Minibinder substitutions against an S4 domain-containing protein

The binder covered a surface of loops, strands and helix faces, where arginines and a lysine lay among aromatic and proline side chains. The target was an RNA-binding S4 domain-containing protein from Alphaproteobacteria. All structures and effects on binding here were a prediction model's estimates, and none was measured.

Target sequence: MTPPHPADAEPAHSGQERIRIDQWLWFARFYKSRSLAGRFCAATAIAINGSPVAKPNQSLRVGDIVVLPQGPWQRTVRVLALGTRRGPASEARQLYEEAASPVRRQDGPQWEPLLDDHS

Starting binder, 87 residues: QRLEELFERLAEILGPEQYNYQFDPKEGIWVDVFEEGMSPEQLEKVKAIFEKIAKLYPNLIITDNDDNPITASQMVEELEAELKKLQ

This is the structural model for those sequences.
Amino acid sequence: MTPPHPADAEPAHSGQERIRIDQWLWFARFYKSRSLAGRFCAATAIAINGSPVAKPNQSLRVGDIVVLPQGPWQRTVRVLALGTRRGPASEARQLYEEAASPVRRQDGPQWEPLLDDHS
Amino acid sequence: QRLEELFERLAEILGPEQYNYQFDPKEGIWVDVFEEGMSPEQLEKVKAIFEKIAKLYPNLIITDNDDNPITASQMVEELEAELKKLQ
């Protein structure tokens, strides 16, 4: 079992300039799971460079501006790095910077108590 | 409704680098509070709010900043311990 030739392809996956928005939101610790981040994307609650995101796999690049809901705030952040994993909070904060002051969300999500599954 | 009001009160005391929360019917409630760097006044106010949450929602699970599940009563204990460090 010989290793194949070194990859002849350009390192297209290595050093990619893009990441899925749902993965980045999870790496940056804006949401507790990638699935939850994807649902915010599907609900069009996230915007990249002024355009609402409709799909969780939409591409994000360094320099993009992301508008997102975080708890009672709307945050506007600039992507500084794509990240490679969901690390601790100190590492996650290195992935972005504030691009505008956070604002309280006027139409914050209506909270409903978590209910048991249907019986 | 009452829980939403308590979360809103936390946002009047804390900023987005000290406080995050999410609620989801499937994945439940995630509430991050970063007590490091809070003033004694912030700690007292935040503790009082979690005491109300603990009374009203004793079974509510909060995911902390290390992704560990804790109750509101356990959060009150952590805030009280932090307050005592400042005495």

Each mutant was built on, and compared with, the best design up to that point, called the reference. Substitutions are always in the binder, and target residues are labelled as such.

Mutant 1. E12L with Y19K was predicted to impair binding. In the first strand, Y19 had rested against target P72 and W73 and made a backbone hydrogen bond to target Q70, while helical E12 only grazed target R104. The mutant could not be placed reliably, perhaps because lysine suits a ring-lined patch poorly. The reference stayed.

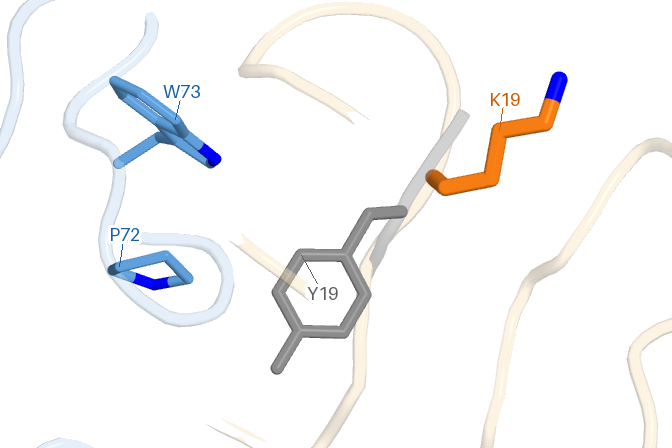
Y19K beside target P72 and W73, with the old side chain gray, the new one orange and target residues blue. Each close-up shows one of several predicted models, with close polar atoms joined by dashes; the text follows the consensus of the predictions, so the two can differ.

Mutant 2. Versus the reference, D24S with E27W was predicted to be the weaker binder and was dropped. Both acids, on successive strands, had formed salt bridges with target R39, and E27 had hydrogen-bonded to target K32 and S33. S24 made no lasting contact and W27 merely leaned on target K32, so lost charge pairing was a likely cause.

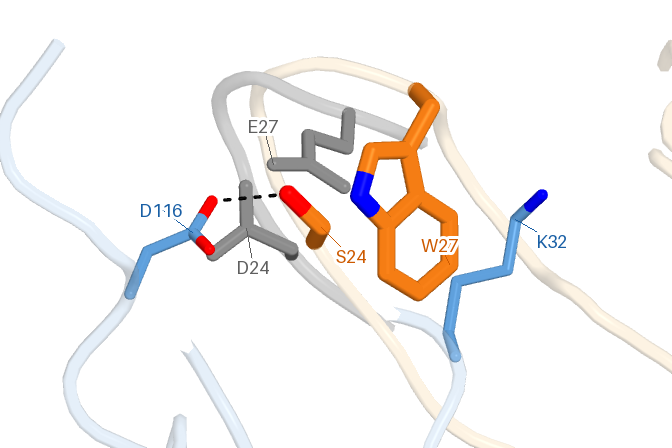
E27W and D24S with target K32 and D116, the old binder laid onto the new pose.

Mutant 3. As a result of E5A and P16D, predicted affinity fell sharply, and both were discarded. E5 had been clear of the target, but loop residue P16 had nestled against target W73, R75 and P102, its backbone bonded to target Q70. No dependable pose emerged. Aspartate plausibly lacked proline's rigidity and nonpolar surface.

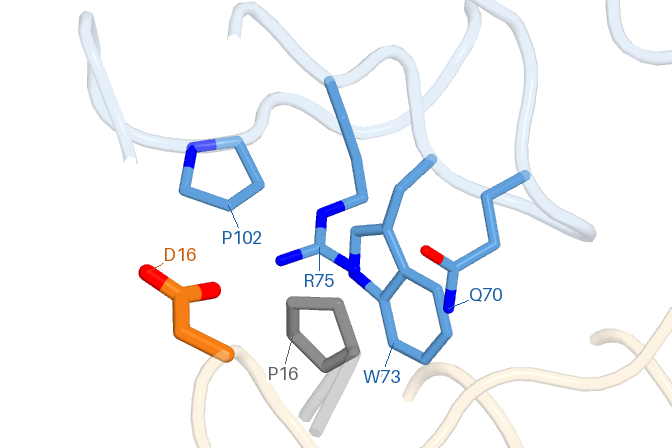
P16D with target Q70, W73, R75 and P102, the mutant laid onto the earlier design's pose.

Mutant 4. With Q1N, N20K and E27F, modelled binding went down, leaving the reference in place. Q1 had made no stable contact, whereas N20 in the first strand had hydrogen-bonded to the backbone of target F30. The new pose was uncertain. A long cation may have fitted poorly there, and F27 could not replace the polar bonds of E27.

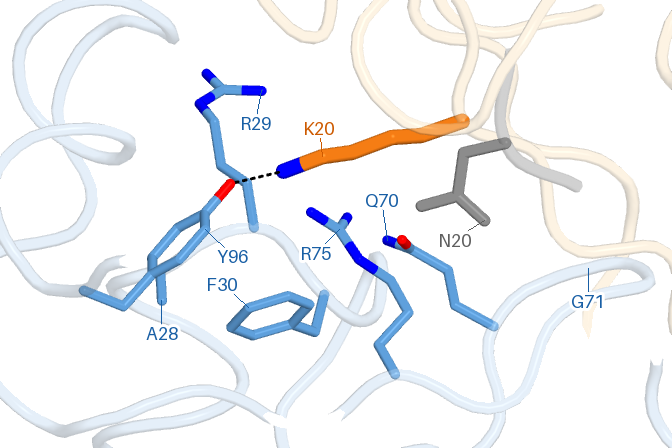
N20K among target R29, F30, Q70, G71 and R75.

Mutant 5. E4G with P16L seemed to hurt predicted binding and was not kept. E4 had lain against target W111, and P16 against target W73, R75 and P102. The model found no convincing placement. Glycine can loosen a helix, and leucine, though nonpolar, cannot restrain a loop as proline does.

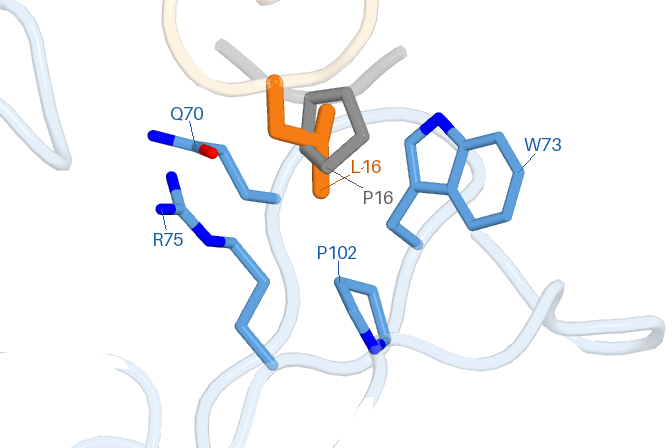
P16L near target Q70, W73, R75 and P102.

Mutant 6. The combination of E8D, K26F and D67S was predicted to be about neutral, so the reference stood. Position 8 remained at the fringe of target R104, and F26 met target R39 where K26 had been free. S67 gave up the salt bridge from D67 to target R86, which was either dispensable or offset by the new contact.

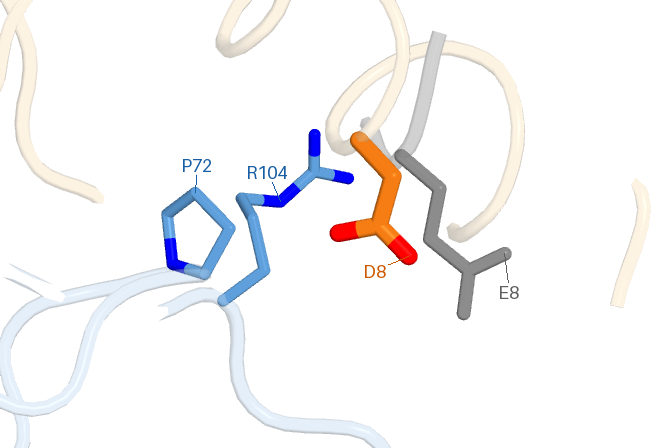
E8D near target P72 and R104.

Mutant 7. Introducing Q22N and N65E improved predicted binding, and this mutant became the reference. In the first strand, the shorter amide kept the hydrogen bonds to the backbone of target F30 and K32 and the packing against target Y31 and L36. Loop residue 65 went from brushing target R29 to a backbone hydrogen bond with it, and binder W30 also reached that arginine. Either substitution could have been responsible.

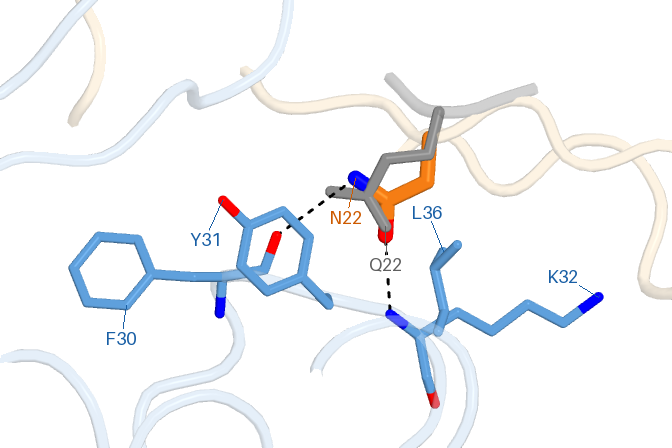
Q22N with target F30, Y31, K32 and L36.

Mutant 8. The E8L, T63N and D67L mutant was predicted to bind more weakly than the reference and was set aside. L8 stayed marginal to target R104, and N63 lost threonine's faint touch on target K32. L67 traded the salt bridge with target R86 for a glancing contact with target K32. Mutant 6 had tolerated losing that bridge, so the contacts offered no clear explanation.

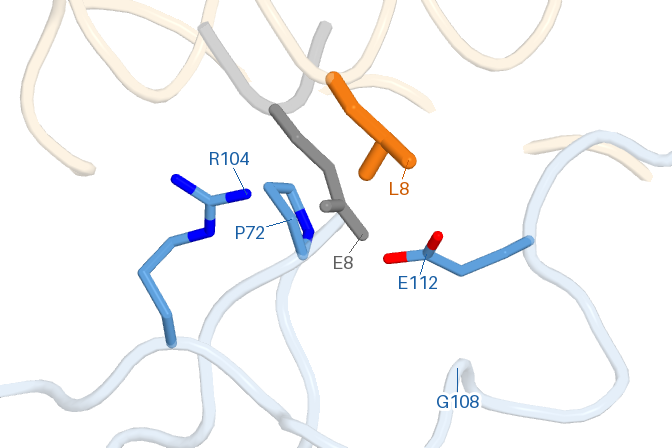
E8L with target P72, R104, G108 and E112.

Mutant 9. After D24F and E27L, computed affinity decreased greatly, and the reference was retained. D24 had paired with target R39 and touched target L36, while E27 had bonded to target K32 and S33. The mutant had no trustworthy pose, presumably because nonpolar side chains left this charged, polar patch unsatisfied.

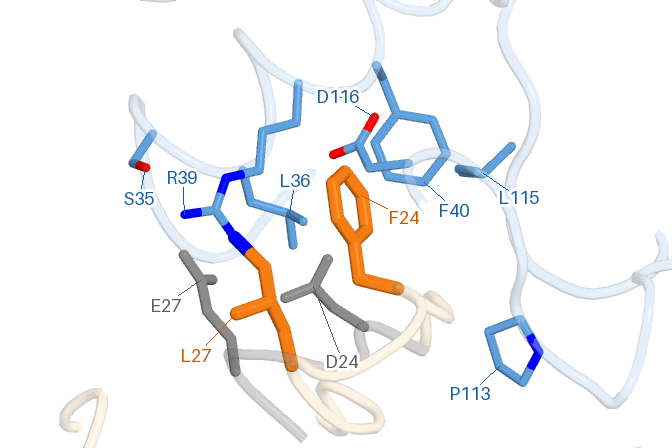
D24F and E27L near target S35, L36, R39 and F40.

Mutant 10. With E8L, Y19F and E35V, predicted binding went up, and all three were carried forward. L8 now settled against target P72, a suitable nonpolar partner, and E12 in the same helix gained a salt bridge with target R104. F19 kept the backbone bond to target Q70 but no longer packed against target W73, and position 35 stayed out of contact. The helix's new contacts may have outweighed its lost ones with target W73 and W111.

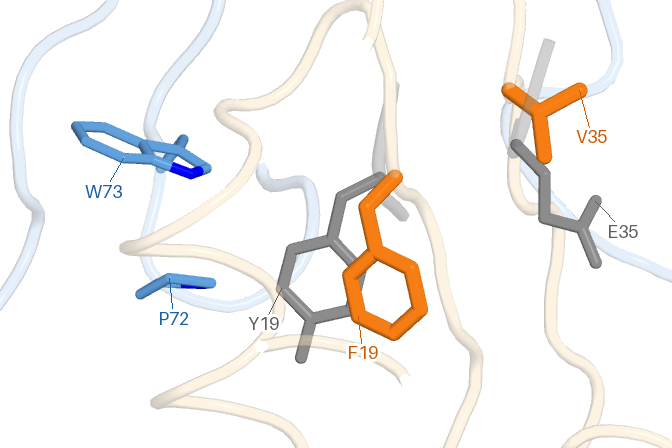
Y19F and E35V, with target P72 and W73.

Mutant 11. Q1L, D24N and E27R seemed to hurt modelled binding badly and were discarded. Position 1 remained free, while N24 and R27 lost the acids' salt bridges with target R39 and made no stable contacts. The binder shifted, separating L8 and E12 from their partners. Neutralizing one acid and reversing the other probably removed the attraction to this basic patch.

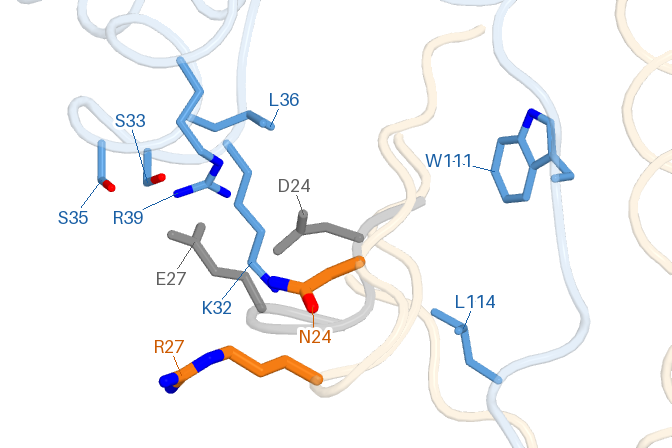
E27R and D24N near target K32, S33, L36 and R39.

Mutant 12. Q1E, F23L and E27D were predicted to be strongly detrimental and were not adopted. E1 was as detached as Q1, and L23 lost the contact F23 had made with target W111. D27 still paired with target R39 but lost the hydrogen bond to target S33. The pose moved, breaking bonds to target Q70 and R104. Length as well as charge may have mattered at position 27.

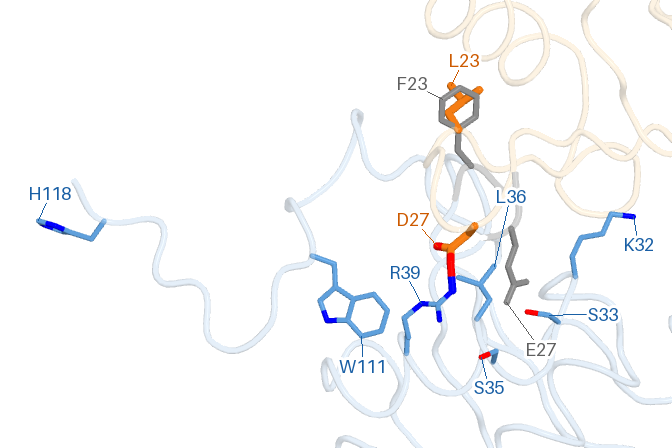
E27D and F23L with target K32, S33, R39 and W111.

Mutant 13. L8F with E12R severely impaired predicted binding, so the reference was unchanged. F8 still lay against target P72, but R12 put a positive charge beside target R104, where E12 had formed a salt bridge. Repulsion was the likelier reason for the shifted pose, though the bulkier F8 could have contributed.

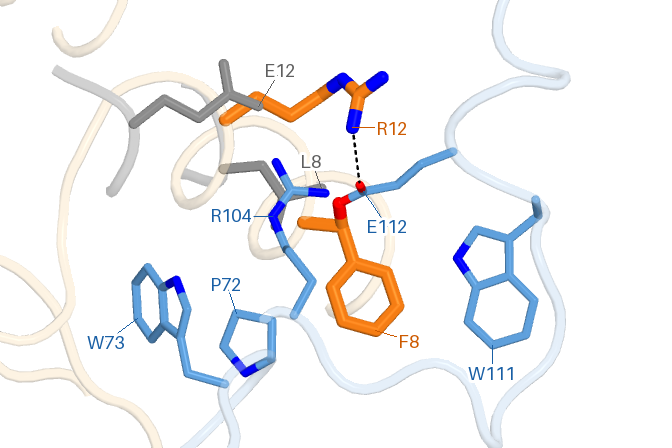
E12R and L8F with target P72, W73 and R104.

Mutant 14. The F23I and D67L mutant was modelled as a stronger binder than the reference and replaced it. I23 gave up the contact with target W111. D67 had by then only skimmed target R86, and L67 skimmed target K32 and R86. These contacts did not explain the gain, although isoleucine generally suits a strand.

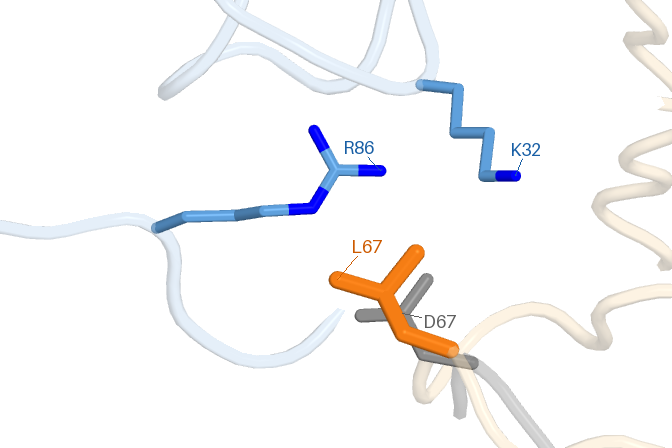
D67L near target K32 and R86.

Mutant 15. As a result of N22F and E65N, expected affinity dropped steeply, and neither was kept. F22 packed against target L36 and F40 but lost asparagine's contact with target Y31 and its hydrogen bond to the backbone of target K32. N65 retained the backbone bond to target R29. The binder moved, suggesting that a large ring could not replace the amide.

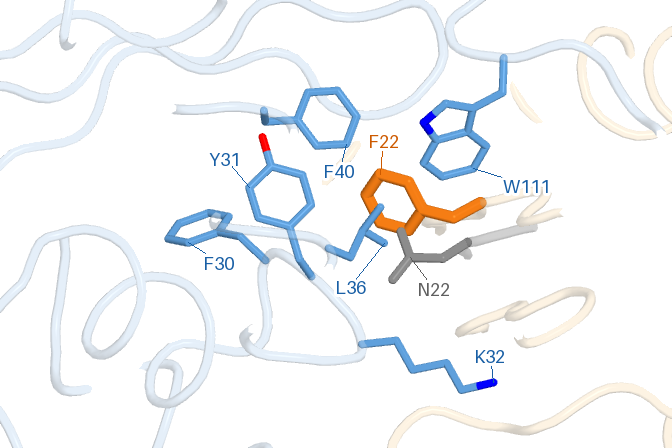
N22F with target F30, Y31, K32, L36 and F40.

Mutant 16. With F34V, T63N and P69E, computed binding rose, making this the reference. The smaller loop residue V34 largely withdrew from target A89 and R93, N63 lost threonine's hydrogen bond to target K32, and position 69 stayed off the target. Elsewhere, E17 formed a salt bridge with target R75 and L67 settled on target G87 and P88, while E65 lost its bond to target R29. The benefit was therefore possibly indirect.

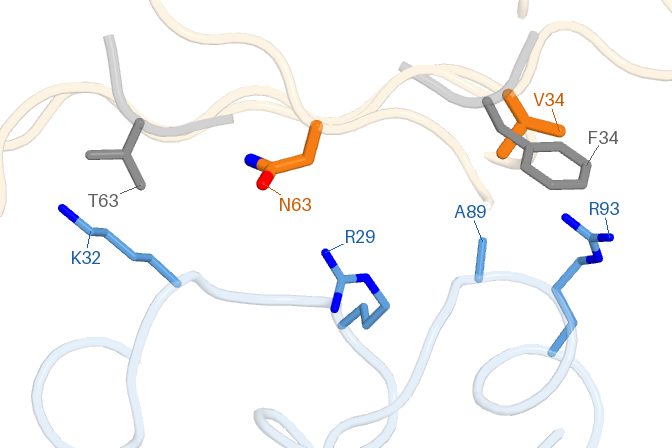
F34V and T63N with target R29, K32, A89 and R93.

Mutant 17. F7L, P16D and L67D seemed very harmful to predicted binding, and the reference stayed. F7 had made no lasting contact, but P16 and L67 had both packed against the target, the latter at target G87 and P88. No reliable pose remained. Charged aspartates probably suited neither site, and P16D had also featured in the large loss in mutant 3.

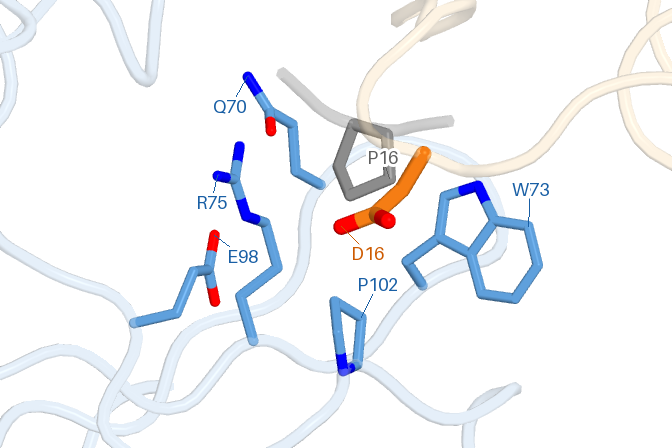
P16D near target Q70, W73, R75, E98 and P102.

Mutant 16 was the best design overall, predicted to bind far better than the start and with a confidently modelled interface. It carried E8L, Y19F, Q22N, F23I, F34V, E35V, T63N, N65E, D67L and P69E.

Final sequence: QRLEELFLRLAEILGPEQFNYNIDPKEGIWVDVVVEGMSPEQLEKVKAIFEKIAKLYPNLIINDEDLNEITASQMVEELEAELKKLQ

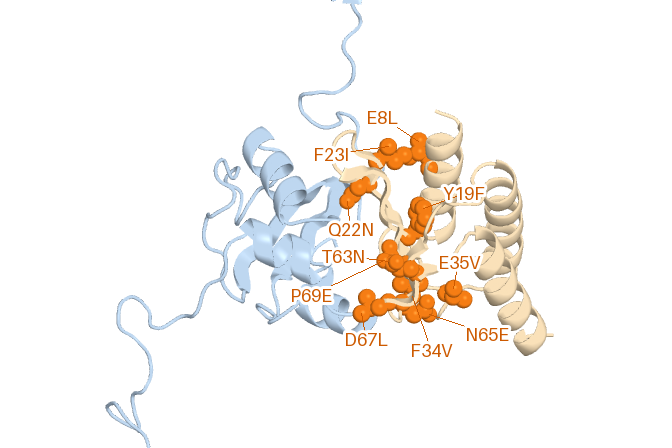
The final complex, with the target pale blue, the binder pale orange and side chains that differ from the start as orange spheres.

Substitutions were always tested together, so the preference at each position was an inference. The predictions favored acids facing the target's arginines: D24 and E27 at target R39, and E12 at target R104, joined in the final model by E17 at target R75 and D32 at target R29. They favored small amides at binder positions 20 and 22, bonded to the backbone of target residues 29 to 32, with binder W30 packed alongside. Proline suited position 16, against target W73, R75 and P102, and an aromatic residue suited position 19. Leucines at 8 and 67 fitted against target P72 and P88 in the later designs, though both had also appeared in a mutant predicted to be weaker.

The predictions argued against removing the acids at 24 and 27, shortening E27, replacing P16, putting a bulky ring at 22, or bringing positive charge to binder positions 12, 19, 20 or 27.